Q: A phenylalanine sits on an acid-rich loop of my target, the surface-adhesin protein E-like domain-containing protein of Frischella perrara. How does a 75-residue minibinder engage it and the surrounding surface?

The target sequence: MKIIISSVVIMLYLLSSTSHATLKITPPLTYEKLEFIGKNNTTDIYIIKGSESLYNNNPDLRQVSILFNELEPFELGEDNILVSSQINTYVISCKLPEFLAYEAYLYEDNFGKGKVVYAFQSDDWQTMIEQENILTTIKEILCEKDISTFN

The starting binder: SLYERLMELLEEAKENPDDAELAEEIYNVQKAVLKELLENGDYDLYSKAQKAYLKGMGKYIKKHGMPSFLIPIPL

In silico complex, binder last:
Amino acid sequence: MKIIISSVVIMLYLLSSTSHATLKITPPLTYEKLEFIGKNNTTDIYIIKGSESLYNNNPDLRQVSILFNELEPFELGEDNILVSSQINTYVISCKLPEFLAYEAYLYEDNFGKGKVVYAFQSDDWQTMIEQENILTTIKEILCEKDISTFN
Amino acid sequence: SLYERLMELLEEAKENPDDAELAEEIYNVQKAVLKELLENGDYDLYSKAQKAYLKGMGKYIKKHGMPSFLIPIPL
């Protein structure tokens, strides 16, 4: 009895250990990783520090992930699927008035936590308008950084 | 208004979640709505339009994928 129970517990523990080594799970965000850059009536908006990179190794194309943290959840479709935060990755051109909304993950919980209820991606470059908005703020932040700060 | 047109189409999409022609019309109207609102600086209504799109089109998008378009930016 004890030996059989010990063997089953060890086997279950080893299975848990293998799931512990997943490379696909993003670490939980902390407030130290978040830089507040704006808000509207429904959403607080943050840069995720450490997400900055060069797109295609091009110093004029700067990539960043942005957390949109919802004050109140909103529905995805009509099936009571609720979204409480979004993590969107943008590529900003420092030379042209263009950006790429590269991908987004929609989360059931705030701060990029909980289940990903939807994810999507686009390769469609879009024109950046000149009127001040959150994207122009992100562009100023990214394009004024020294290229040596990007990995 | 173009925004009111979008809201009407999104209600129709809830009743017709597999209608690809309706989805294409909504995609084009959504693009025009978001462009107009962003140019006018109406960022609260811009955010509401993005969320309304995801609510109204959620079934279509989950089944058929999203049409090529801008990822919404709450402002």

A: Every structure and outcome here is a computed view of the interface, with no measurement behind it. That residue is the target's Phe74, and Lys51 and Leu54 of the binder's third helix rest against it. The binder ends in a loop that lies across the target's strands, meeting Phe68, Tyr90, Phe99 and Phe120.

Q: Suppose Y43F+I71V is introduced into the binder. What happens to binding?

A: Probably little changes, so the start is kept. In the third helix, removing the Tyr43 hydroxyl costs a hydrogen bond to the backbone of target Glu132, while Phe43 adds contact with target Ile129. In the terminal loop, Val71 stays on target Ala101 but trades Phe120 for Ser122.

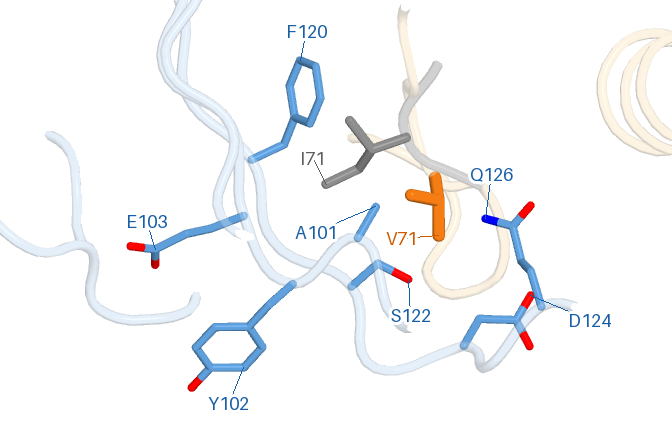
I71V near target Ala101, Phe120 and Ser122, with the old side chain gray, the new one orange and target residues blue. The close-ups each come from a single predicted structure, whose polar contacts are dashed; the text follows the consensus of the predictions, so the two can differ.

Q: What do you expect F69V to do to binding strength?

A: Probably nothing, and it is not kept. Phe69, in the binder's loop, only grazes target Ser122, Asp124 and Gln126. Valine makes a backbone hydrogen bond to Asp124 while binder Ser68 loses its own bond there, perhaps an even exchange.

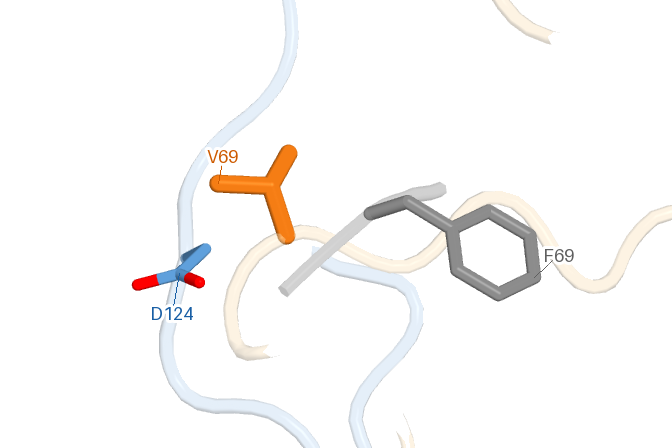
F69V beside target Asp124.

Q: Is the effect of K62F+L75S on affinity positive, negative or null?

A: Null, as predicted, so the start stands. In the third helix, Phe62 keeps the lysine's contact with target Tyr118 and adds Leu76 and Ile81. At the binder's tip, Ser75 gives up target Asn40 and Asn133, keeps Ile134 and reaches Ile45. The binder shifts, and gains may offset losses.

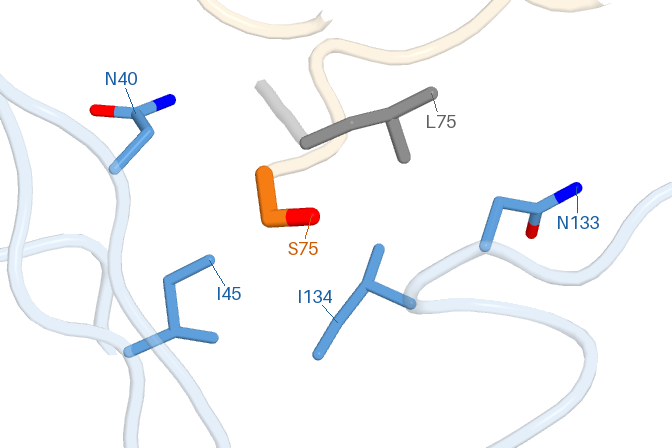
L75S among target Asn40, Ile45, Asn133 and Ile134.

Q: Is binding impaired by L70H?

A: No, it is predicted to be preserved, and the start remains the best design so far. Leu70 in the binder's loop brushes target Gln126, and histidine merely brushes Ser122. Such a peripheral side chain probably contributes little.

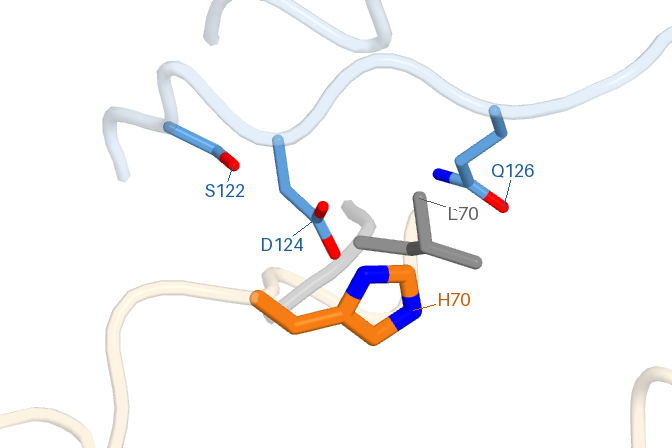
L70H near target Ser122, Asp124 and Gln126, with the old binder overlaid on the new pose.

Q: What is the expected binding consequence of K62I?

A: Improvement. This becomes the best design so far. The binder repositions, and its residue 62 moves from target Tyr118 to Leu76. A branched hydrocarbon plausibly suits that leucine. Phenylalanine reaches it too without a net gain, but the accompanying L75S clouds that comparison.

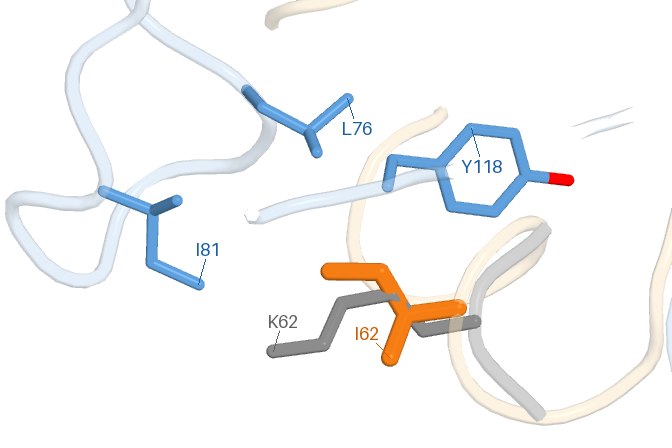
K62I with target Leu76, Ile81 and Tyr118.

Q: Suppose F69D is added. What happens to binding?

A: It likely improves greatly, and the substitution is carried forward. The loop residue goes from skimming target Phe120 to skimming Gln126, which does not explain the gain. The binder also resettles: its Leu38 meets target Gln131 and Glu132, and its Tyr43 hydrogen-bonds to the Gln131 backbone. Since valine makes no difference in the starting design, aspartate's polarity may matter more than removing the ring.

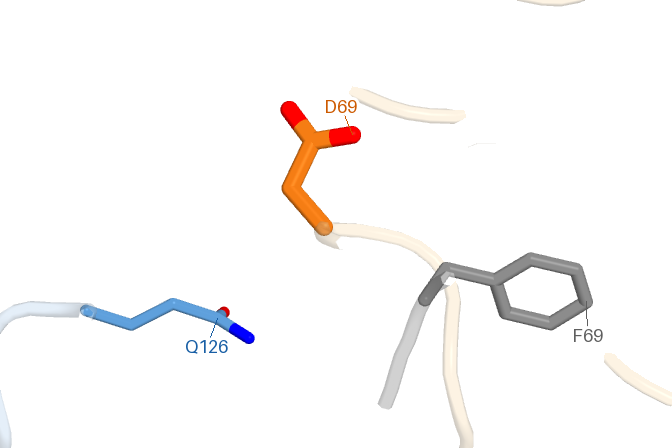
F69D beside target Gln126.

Q: What should P74L do to binding strength, if anything?

A: Probably weaken it, so proline stays. In the best design so far, this loop residue nestles among target Ile45, Phe68, Tyr90, Ile134, Leu135 and Ile138. Leucine retains only Phe68, and the binder's contacts with target Gln131 disappear. The compact ring seems to fit this hydrophobic patch better.

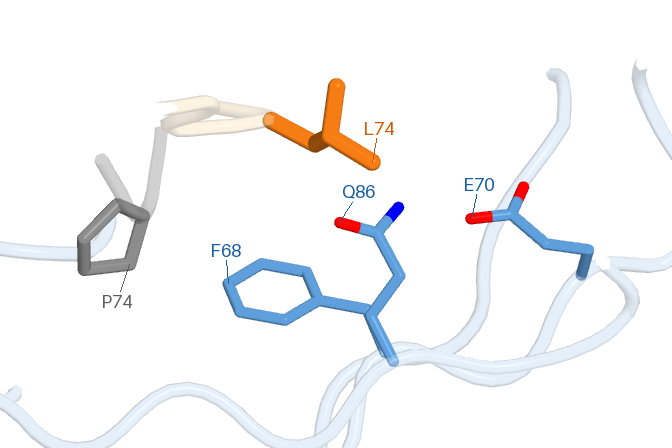
P74L near target Phe68, Glu70 and Gln86, with the old binder overlaid on the new pose.

Q: Is V33I+P72F positive, negative or null for affinity?

A: Negative in the prediction, and both are dropped. Position 33, in the binder's second helix, has no lasting target contact either way. In the loop, Phe72 lies against target Phe99 and Leu135 but lacks the proline's backbone hydrogen bond to Tyr90. A reshaped loop could be responsible, though neither substitution is isolated.

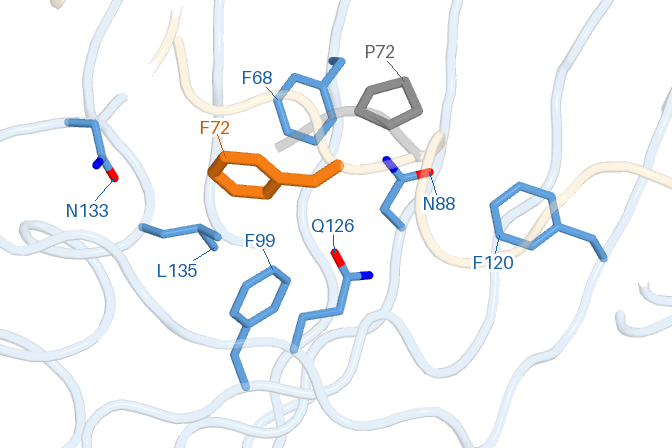
P72F among target Phe68, Asn88, Phe99 and Leu135.

Q: Does D44P impair binding?

A: Yes, modelled binding is impaired, so aspartate is retained. Asp44, in the binder's third helix, hydrogen-bonds to both the side chain and backbone of target Asn41. Proline hardly reaches that residue, and the binder moves. Its ring offers no hydrogen-bonding group and may also distort the helix.

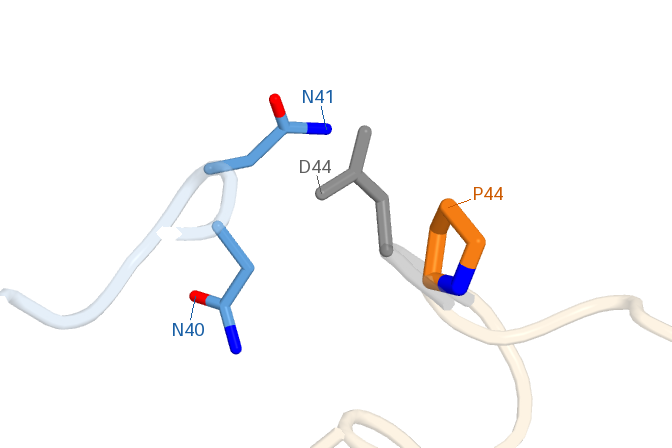
D44P beside target Asn40 and Asn41.

Q: What verdict describes the predicted effect of K14R on binding?

A: None. Lys14, in the binder's first helix, forms a salt bridge with target Glu78, whereas arginine hydrogen-bonds to the backbone of neighboring Gly77. One polar contact apparently stands in for the other, and lysine stays.

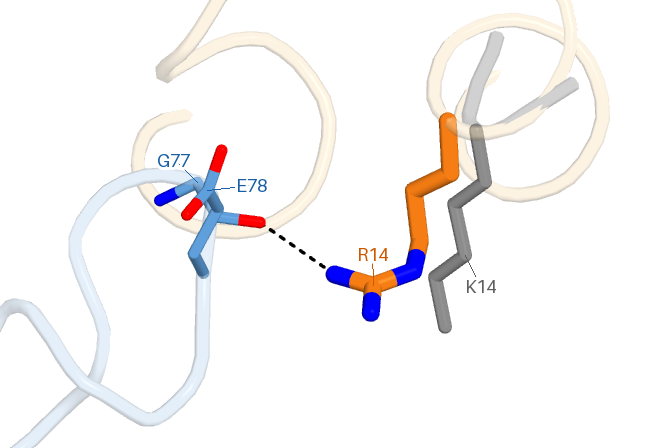
K14R with target Gly77 and Glu78.

Q: Suppose the binder receives L38N+S47N. How does binding respond?

A: It likely improves, making this the best design so far. In the second helix, Asn38 still rests on target Ile129 but replaces the leucine's packing against Gln131 and Glu132 with a backbone hydrogen bond to Gln131. Binder Glu39 gains one there too. In the third helix, Asn47 loses the serine's bond to target Thr42 and only grazes Asn40. The new backbone bonds may outweigh the losses, but the credit belongs to the pair.

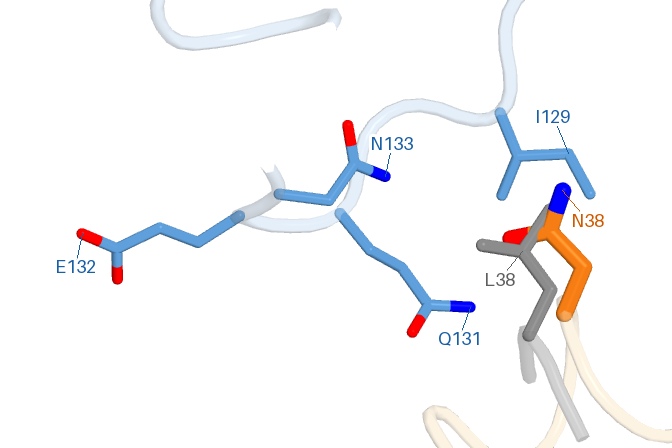
L38N near target Ile129, Gln131, Glu132 and Asn133.

Q: What do you expect of N38S+Y43N for binding strength?

A: Probably no real change, and neither is kept. Binder Ser38 holds on to target Ile129 without the bond to Gln131. Binder Asn43 exchanges the tyrosine's contacts with target Asn133 for a hydrogen bond to the Glu132 backbone. This polar target loop seems to accept several arrangements.

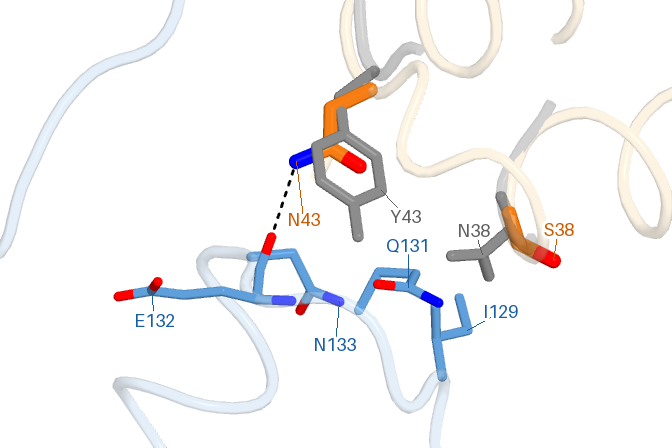
N38S+Y43N facing target Ile129, Gln131, Glu132 and Asn133.

Q: Is the effect of K51L on affinity positive, negative or null?

A: Strongly negative, as computed, so lysine remains. From the binder's third helix, Lys51 hydrogen-bonds to target Thr42, forms a salt bridge with Glu70 and leans on Phe74. Leucine still touches Thr42 and Phe74 but can make neither polar interaction, suggesting that this site needs the charged tip as well as the hydrocarbon stem.

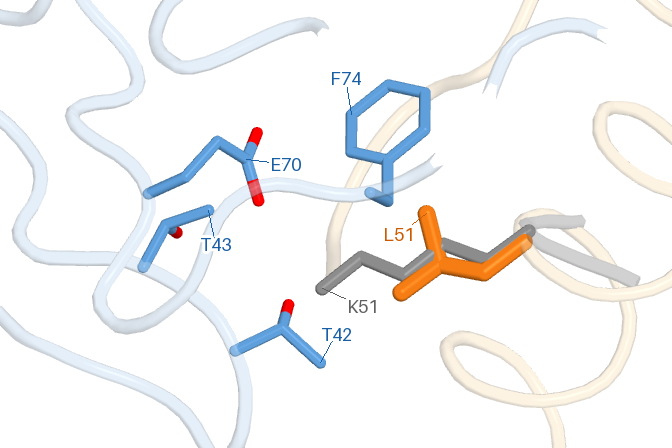
K51L among target Thr42, Thr43, Glu70 and Phe74.

Q: Is binding impaired by P72G?

A: Yes, it is expected to weaken, and glycine is not adopted. Binder Pro72 sits against target Gln86 and makes backbone hydrogen bonds to Gln86 and Asn88. Glycine bonds to target Tyr90 instead. Proline restricts backbone motion, so it may hold the loop in a useful shape, which would also fit the decline of the design containing P72F.

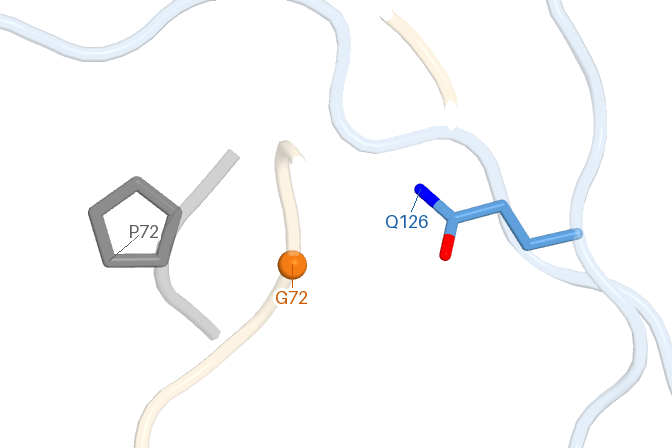
P72G near target Gln126, with the old binder overlaid on the new pose.

Q: What is the predicted binding consequence of K59E?

A: Decline. Lys59, in the binder's third helix, forms a salt bridge with target Asp79. Glutamate puts a negative charge beside that aspartate, probably turning attraction into repulsion. A new salt bridge from binder Lys55 to target Glu78 does not appear to compensate, and Lys59 stays.

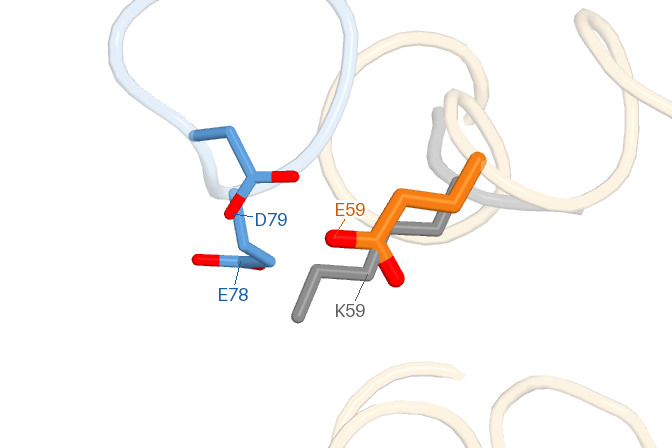
K59E beside target Glu78 and Asp79.

Q: Suppose G65W+D69L is introduced. What becomes of binding?

A: It probably weakens sharply, so both loop substitutions are discarded. Binder Gly65 scarcely meets target Tyr118, while tryptophan presses against it and target Tyr13. Binder Leu69 loses even the aspartate's faint contact with target Gln126. The binder shifts, and its Asn38 leaves target Ile129 and Gln131. Added bulk, loss of the favorable aspartate, or both could be the cause.

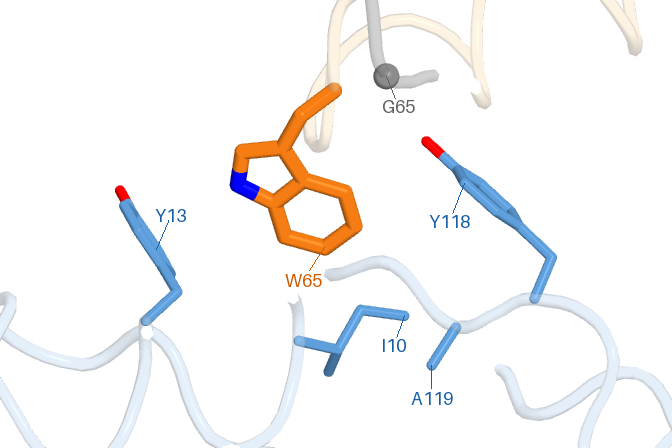
G65W near target Ile10, Tyr13, Tyr118 and Ala119, with the old binder overlaid on the new pose.

Q: What would L75F do to the strength of binding?

A: Probably reduce it, so leucine is kept. At the binder's tip, phenylalanine retains contact with target Asn133, adds Glu132 and makes a backbone hydrogen bond to Asn40. However, the binder moves, and its Asn38 and Glu39 lose their bonds to target Gln131. The larger ring may gain local contact at the expense of the overall fit.

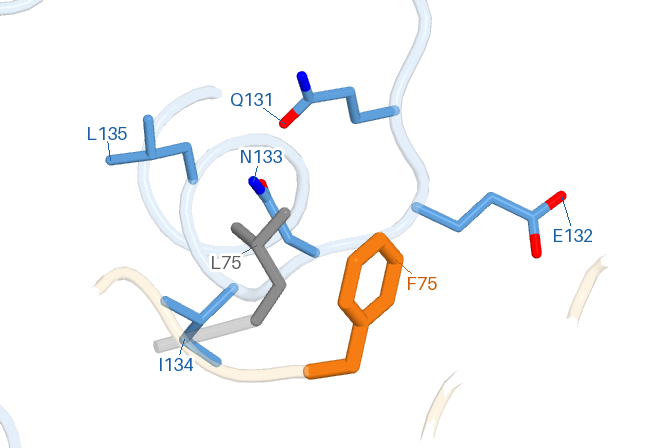
L75F along target Gln131, Glu132, Asn133, Ile134 and Leu135.

Q: Which design is best overall?

A: The one carrying L38N+S47N+K62I+F69D. It is predicted to bind far better than the start, and its interface is modelled with confidence.

Its sequence: SLYERLMELLEEAKENPDDAELAEEIYNVQKAVLKELNENGDYDLYNKAQKAYLKGMGKYIIKHGMPSDLIPIPL

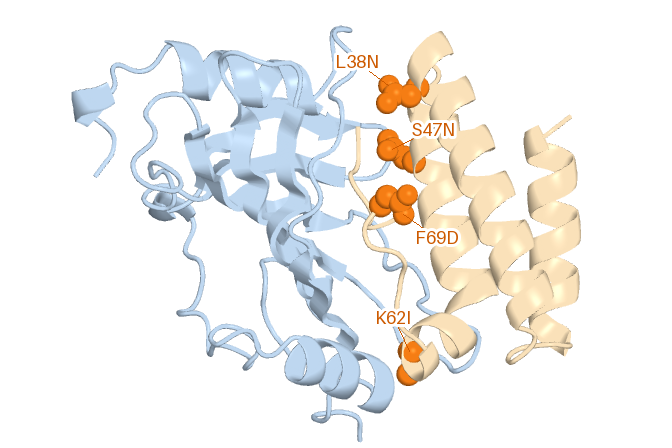
The whole final complex, with the target pale blue, the binder pale orange and the side chains that differ from the start as orange spheres.

Q: What does this target want from a binder?

A: The predictions favor a third helix that combines positive charge with hydrophobic packing. That means lysine at 51 for target Thr42, Glu70 and Phe74, lysine at 59 for target Asp79, and isoleucine at 62, which joins binder Leu54 on target Leu76. Aspartate at 44 supplies a hydrogen bond to target Asn41. Asparagines at 38 and 47 are favored as a pair, with backbone bonds from the second helix to target Gln131.

In the binder's terminal loop, they favor prolines at 72 and 74, alongside Ile71 and Ile73 on the target's aromatic strands, and aspartate at 69 despite its sparse contact. Binder positions 14, 43 and 70 appear more tolerant. The predictions argue against removing the charge at 51, reversing it at 59, putting proline at 44 or replacing the prolines at 72 and 74. They also suggest caution with large aromatic rings at 65 and 75, where added contacts come with a displaced binder.